# Editing a minibinder against flavodoxin

Our target is flavodoxin from *Spirochaeta thermophila*: MSTLIVYYSHTGTTHEIVEILRSNLSCDIERISLRHPLPPRGWRLYLLGGYQSIFRRRPPLNPLGKDPSLYDTVILGFPVWAGHLPSPMRSLLSSGTIHHRRCAIFCSYAGNPGKALEEGVRLLEHHENRVVSIAGFREEMPSEDREQAILSWAETFR

Our starting design is a helical minibinder of 86 residues: DEDEEYYEEDARDFLNFLAFNPKGDEFVFAVVDDPKLKAKIRALMKDYRKALENADEKEKKKIEKVYFKKFFKLFDDYYEAKEKAQ

Modelled complex:
Amino acid sequence: MSTLIVYYSHTGTTHEIVEILRSNLSCDIERISLRHPLPPRGWRLYLLGGYQSIFRRRPPLNPLGKDPSLYDTVILGFPVWAGHLPSPMRSLLSSGTIHHRRCAIFCSYAGNPGKALEEGVRLLEHHENRVVSIAGFREEMPSEDREQAILSWAETFR
Amino acid sequence: DEDEEYYEEDARDFLNFLAFNPKGDEFVFAVVDDPKLKAKIRALMKDYRKALENADEKEKKKIEKVYFKKFFKLFDDYYEAKEKAQ
């Protein structure tokens, strides 16, 4: 079973989850990026990124280096912005680039994940993917407990 | 900046969200807890709404661009001052 992790990470928290998952999975990695980067951090990121997430914007992505159609399983990961799917991931999932795949989806969130995972699942299913697993990893959880939750979730894909 | 120009329409729609949507204050207050900055933002949004009241479509686009710059400068000035105070 070949596995690709496709994810967006702006401040690094989603990337940390991906590194833990990859330590327990034989997989390839694709970190997506915006053609026009959002602000790196601070109030500009919060306001613009949050706004785009609420209003379901689909900013253009840089081309992917890996072809998801070559993999049996695709795992999607992203941070939650303003309780919604972040705009870079919305662009990817709306594009139909990932279709007819067995998928798993996860998020990194502070406070409340809102509708982000539900939105991601709906977009994946719209493109004829089968979502077999969903996880949310709360940033406020103690580091050791959070890592154990990630590792336990990774075991379900072995 | 080229990336800021790319997002200019999103920034315009964001400003209108803040000014006219009942949840606009809630969204901004997640970033802002200083009462003086909150008051300045509310005053700016009040002026913005008033400026748009009798504007035609051409005037509205001009007003939106001006107030978007004022809004971001208000935040830039506030956070630059806060950083220097640390």

The site centres on a target helix rich in hydrophobic side chains, including W43, Y46, L47, L48, Y51, I54 and F55, with polar H36, R44, Q52 and R57 alongside. The binder meets it with helices 1, 2 and 4.

Every structure and outcome here is an in silico prediction, based on a model's assessment of the interface rather than on measurement. Each step edits the best binder so far, which we call the template.

## Step 1: D3→F/F17→K/N21→S

We begin with D3→F/F17→K/N21→S, and the modelled interaction is essentially unchanged. On helix 1, position 3 trades a hydrogen bond to target H36 for packing against target L48. The new lysine still reaches target F55, but gives up Y51 and brings a positive charge near R57. In the binder's loop, S21 only grazes F55. Gains and losses may cancel, and we keep the template.

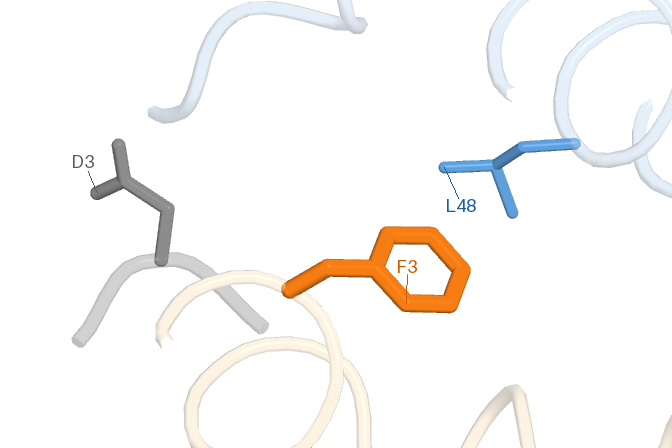
D3→F beside target L48, with the old binder laid onto the new pose, the old side chain in gray, the new in orange and the target in blue. Here and below, any dashes link polar atoms that lie close in one sampled model; a bond that most other predictions lack is treated as absent in the text.

## Step 2: F71→L/D76→N/Y79→F

On helix 4, F71→L/D76→N/Y79→F gives a predicted loss. In the template, F71 rests against target L47, Y79 lies on target W43, and D76 forms a salt bridge with target R44. The variant cannot be placed reliably, so we can only infer that neutralising the acid or trimming the packing residues is costly.

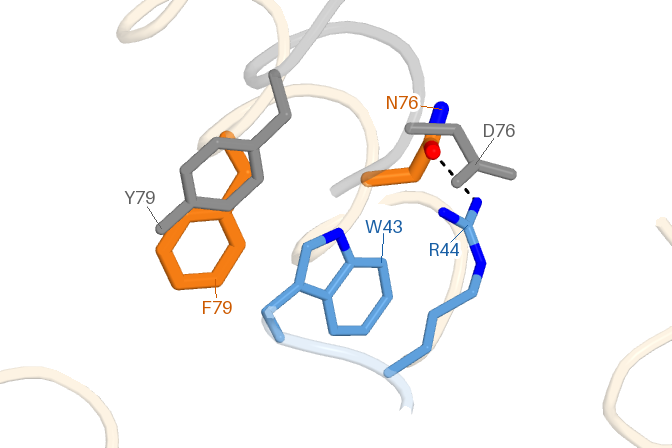
D76→N and Y79→F with target W43 and R44.

## Step 3: D3→S/Y7→I/D13→N

Next, D3→S/Y7→I/D13→N underperforms in silico. The template's D3 and Y7 both hydrogen-bond to target H36, the tyrosine through that residue's backbone, and Y7 also touches target L38, L48 and Q52. D13 pairs with target R57. The new contacts are uncertain, but isoleucine lacks tyrosine's reach and hydroxyl, and asparagine cannot form a salt bridge.

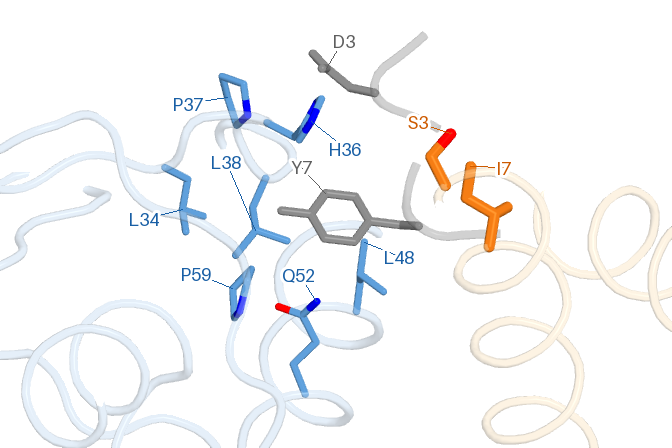
Y7→I and D3→S, with the variant laid onto the template's pose, near target H36, L38, L48 and Q52.

## Step 4: D13→W/F14→W

With D13→W/F14→W, the modelled interaction gets much weaker. Both original residues lean on target Y51 from helix 1, with D13 also reaching R57 and F14 reaching L47. No dependable arrangement emerges for the variant. Two adjacent tryptophans may be too bulky here, and the charge partner for R57 at position 13 is gone too.

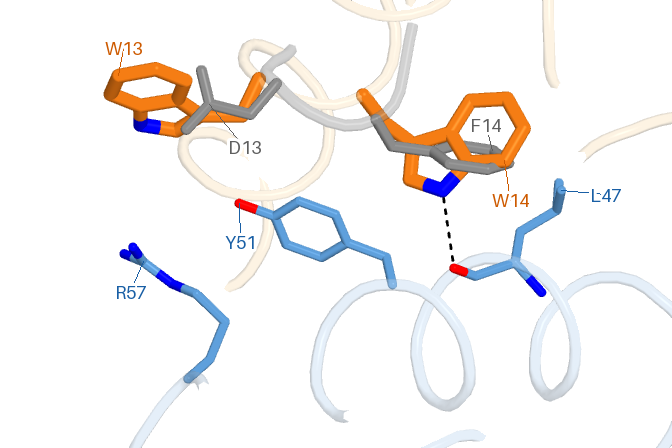
F14→W and D13→W with target L47, Y51 and R57.

## Step 5: D3→F/F14→L/F17→K

The combination D3→F/F14→L/F17→K outperforms the template in silico and replaces it. L14 keeps the contacts with target L47 and Y51, K17 touches target F55, and F3 has no stable partner. Binder D10 now packs against Y51, while D13 gains a hydrogen bond to it and loses its salt bridge.

Two of these edits appeared in step 1 without benefit, which suggests that the smaller leucine fits better. That step also changed N21, however, so the comparison is imperfect.

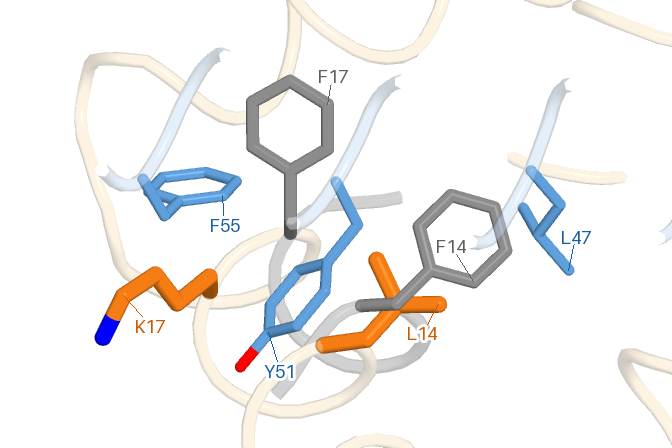
F14→L and F17→K with target L47, Y51 and F55.

## Step 6: D13→E/K23→R

The modelled interface deteriorates with D13→E/K23→R. The longer E13 forms a salt bridge with target R57 and keeps the hydrogen bond to Y51, but stops packing against that tyrosine. On helix 2, R23 exchanges contact with target F55 for a hydrogen bond to the backbone of I54, and stays near the positive R56. Perhaps the new polar links do not repay the lost packing.

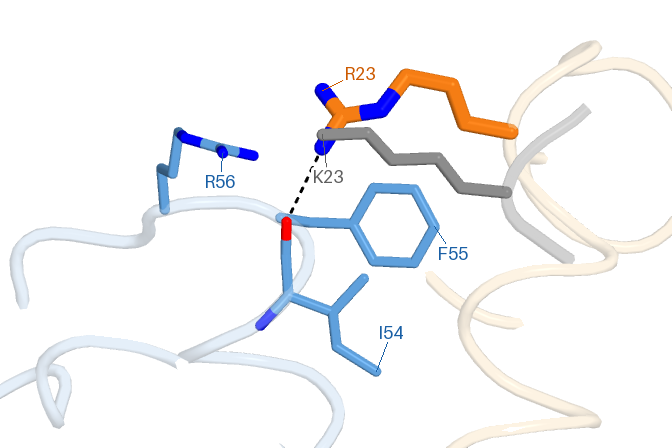
K23→R with target I54, F55 and R56.

## Step 7: Y6→F/D13→E

For Y6→F/D13→E, we see a predicted loss. Binder position 6 still touches target H36 without its hydroxyl, and E13 again trades packing on target Y51 for a salt bridge with R57. Glutamate is never tested alone, but the repeated pattern suggests that the shorter aspartate sits better against Y51.

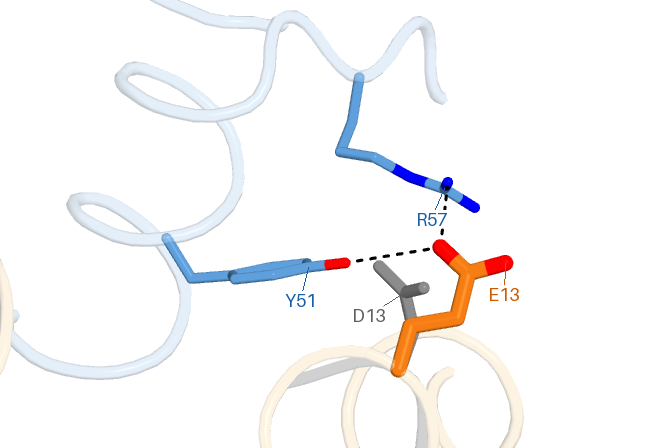
D13→E with target Y51 and R57.

## Step 8: Y6→I/A11→L

With Y6→I/A11→L, the modelled interaction gets stronger, and both edits carry forward. A11 had no lasting contact, whereas leucine extends from helix 1 to target L47 and L48. I6 lets go of target H36. Elsewhere, binder F3 picks up L48 and E26 hydrogen-bonds to target H84, while Y7 loses its bond to H36 and D10 its salt bridge with R57. Burying more hydrophobic surface plausibly outweighs those losses.

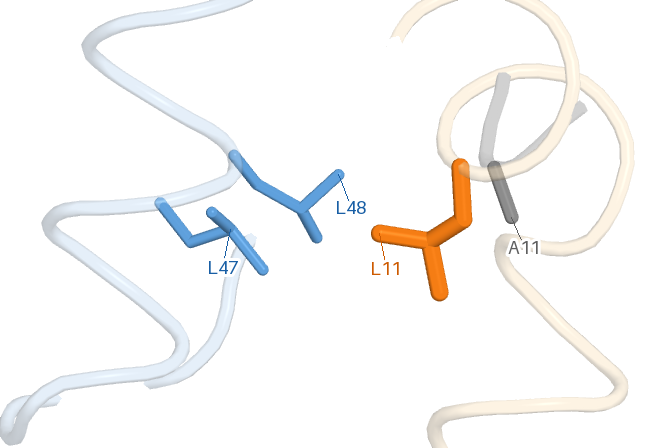
A11→L with target L47 and L48.

## Step 9: D10→W/D13→L

Trying D10→W/D13→L brings a large predicted loss. In the template, both aspartates lie against target Y51, with D13 hydrogen-bonding to it and D10 to target Q52. Neither new side chain can accept a hydrogen bond. This patch probably needs compact polar partners, though the variant's placement is too uncertain to confirm that.

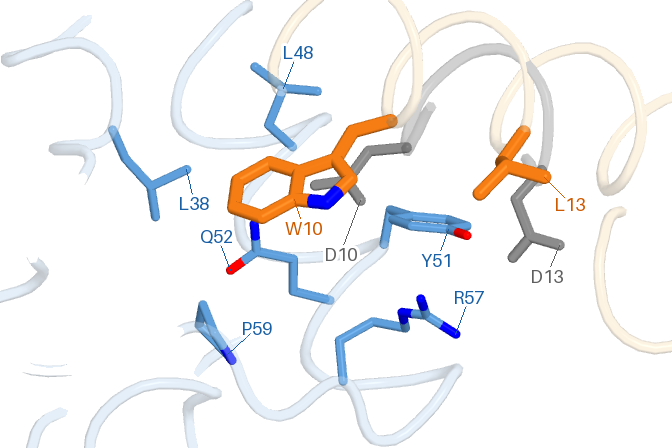
D10→W and D13→L among target residues including Y51, Q52 and R57.

## Step 10: D25→Q/D76→E

The modelled interface improves with D25→Q/D76→E, giving us a new template. Position 25, on helix 2, has no consistent target contact before or after. On helix 4, E76 keeps the salt bridge with target R44 and adds packing on W43, probably thanks to its extra methylene. Binder I6 and Y7 also engage target H36, while L11 leaves L47. The glutamate offers the more direct explanation, but we cannot separate the two edits.

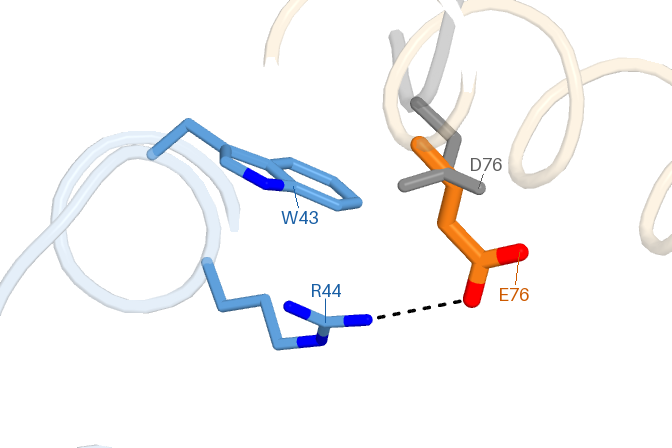
D76→E with target W43 and R44.

## Step 11: K23→A/F27→Y

On helix 2, K23→A/F27→Y underperforms by a wide margin in silico. Alanine keeps contact with target F55 but loses I54. Y27 hydrogen-bonds to the backbone of target Y46 and L47, yet no longer touches Y51. Lost packing and the cost of burying a hydroxyl may contribute, although the contacts do not fully explain so large a drop.

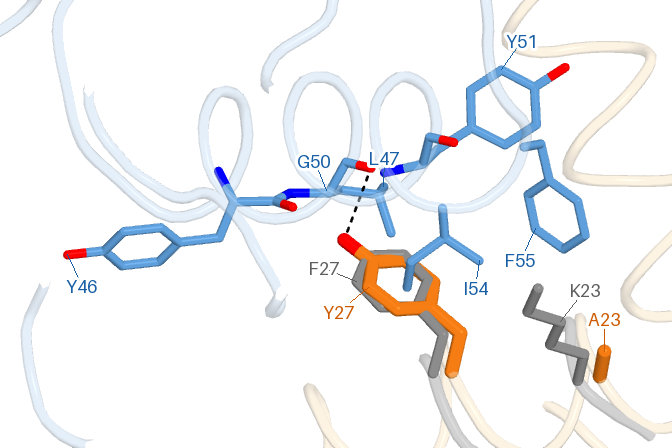
F27→Y and K23→A with target Y46, L47, G50, Y51, I54 and F55.

## Step 12: F3→I/F75→D

After F3→I/F75→D, the modelled interaction is far weaker. The template's F3 touches target P39, and its F75 covers target W43 and L47 from helix 4. We have no trustworthy structure for the variant. A likely problem is the aspartate, which would have to shed water to lie against that hydrophobic pair, though the other edit may contribute.

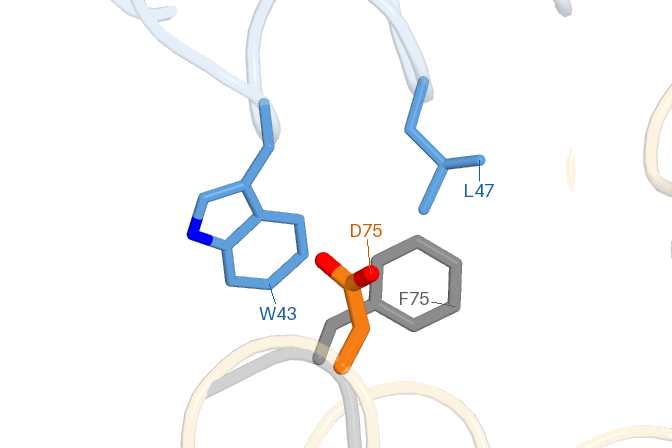
F75→D, with the variant laid onto the template's pose, beside target W43 and L47.

## Step 13: G24→W/F27→Y

The pair G24→W/F27→Y performs about level with the template in silico and is not kept. Glycine only brushed target F55, while tryptophan spreads over L47, G50, Y51, I54 and F55. Y27 leaves L47 and Y51, reaches target A82 and hydrogen-bonds to the backbone of Y46. Given step 11, the tryptophan may be offsetting a cost of the tyrosine, but K23 is also retained this time.

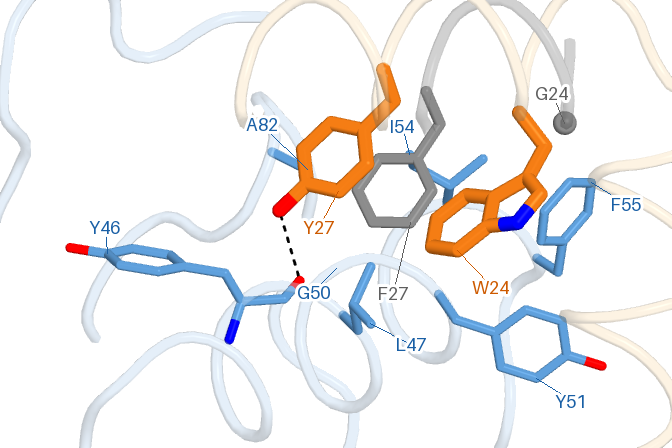
F27→Y and G24→W with target Y46, L47, G50, Y51, I54, F55 and A82.

## Step 14: Y7→N/F27→T

With Y7→N/F27→T, the modelled interface deteriorates sharply. N7 retains only target L48, losing L38 and both the packing and the hydrogen bond at H36. T27 touches target I54 and F55, but misses L47, G50 and Y51. These small polar side chains seem unable to span the surfaces that the rings covered.

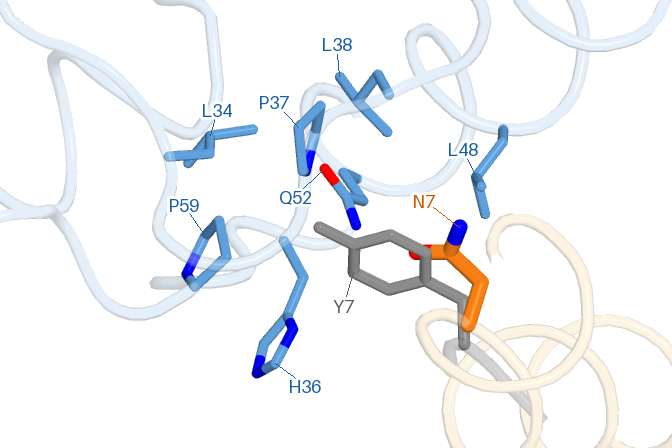
Y7→N among target residues including H36, L38 and L48.

## Step 15: G24→F/V31→F

On helix 2, G24→F/V31→F yields a predicted gain, and we keep both edits. F24 lies against target Y51 and F55. F31 reaches target W43 and Y46, where valine had no steady partner. Binder F27 shifts from L47 to Y46, and K23 hydrogen-bonds to target H84. The benefit plausibly comes from filling two underused positions with rings that meet the target's own aromatics.

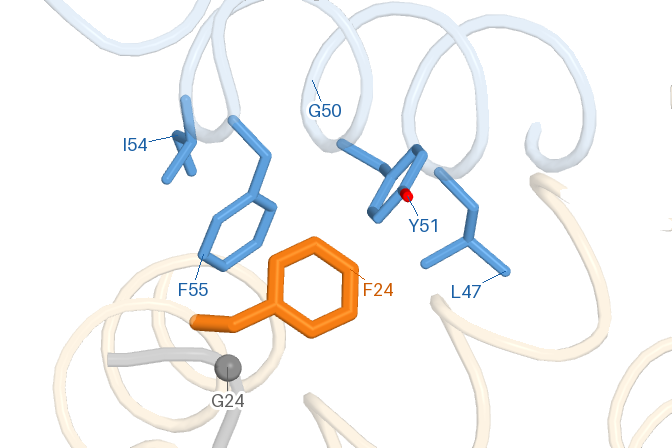
G24→F with target L47, G50, Y51, I54 and F55.

## The final design

Step 15 gives the best design overall, which far outperforms the start in silico. It carries D3→F/Y6→I/A11→L/F14→L/F17→K/G24→F/D25→Q/V31→F/D76→E.

Its sequence is: DEFEEIYEEDLRDLLNKLAFNPKFQEFVFAFVDDPKLKAKIRALMKDYRKALENADEKEKKKIEKVYFKKFFKLFEDYYEAKEKAQ

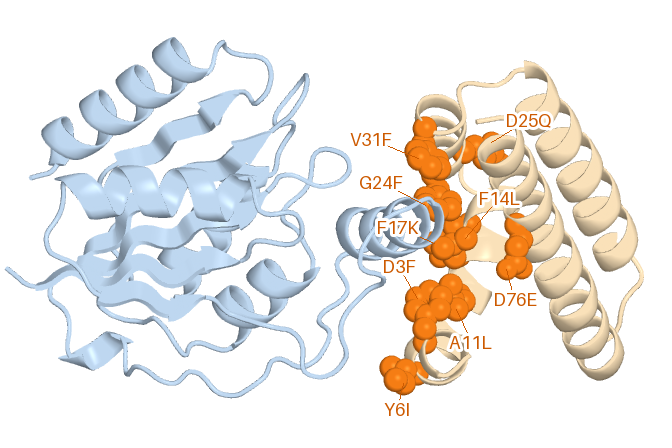
The final complex, with the target in pale blue, the binder in pale orange and side chains that differ from the start as orange spheres.

## What this target wants

The predictions favor broad hydrophobic coverage of the target helix. From binder helix 2, phenylalanines at 24, 27 and 31 cover the stretch from target W43 to F55. From helix 4, F71, F72, F75 and Y79 gather around target W43 and L47. Helix 1 supplies a leucine at 14 against L47 and Y51, and a tyrosine at 7 that both packs and hydrogen-bonds at the target's H36 loop.

They also favor acids of suitable length: aspartates at binder 10 and 13 for target Y51, Q52 and R57, and glutamate at 76 for target R44.

Because the edits came in groups, the warnings are inferences. The predictions argue against bulky hydrophobics replacing those aspartates, glutamate at 13, a charge at 75, and small side chains at 7 and 27. They tend to reward new packing from underused positions, and give little reason to trade existing packing for an extra polar contact.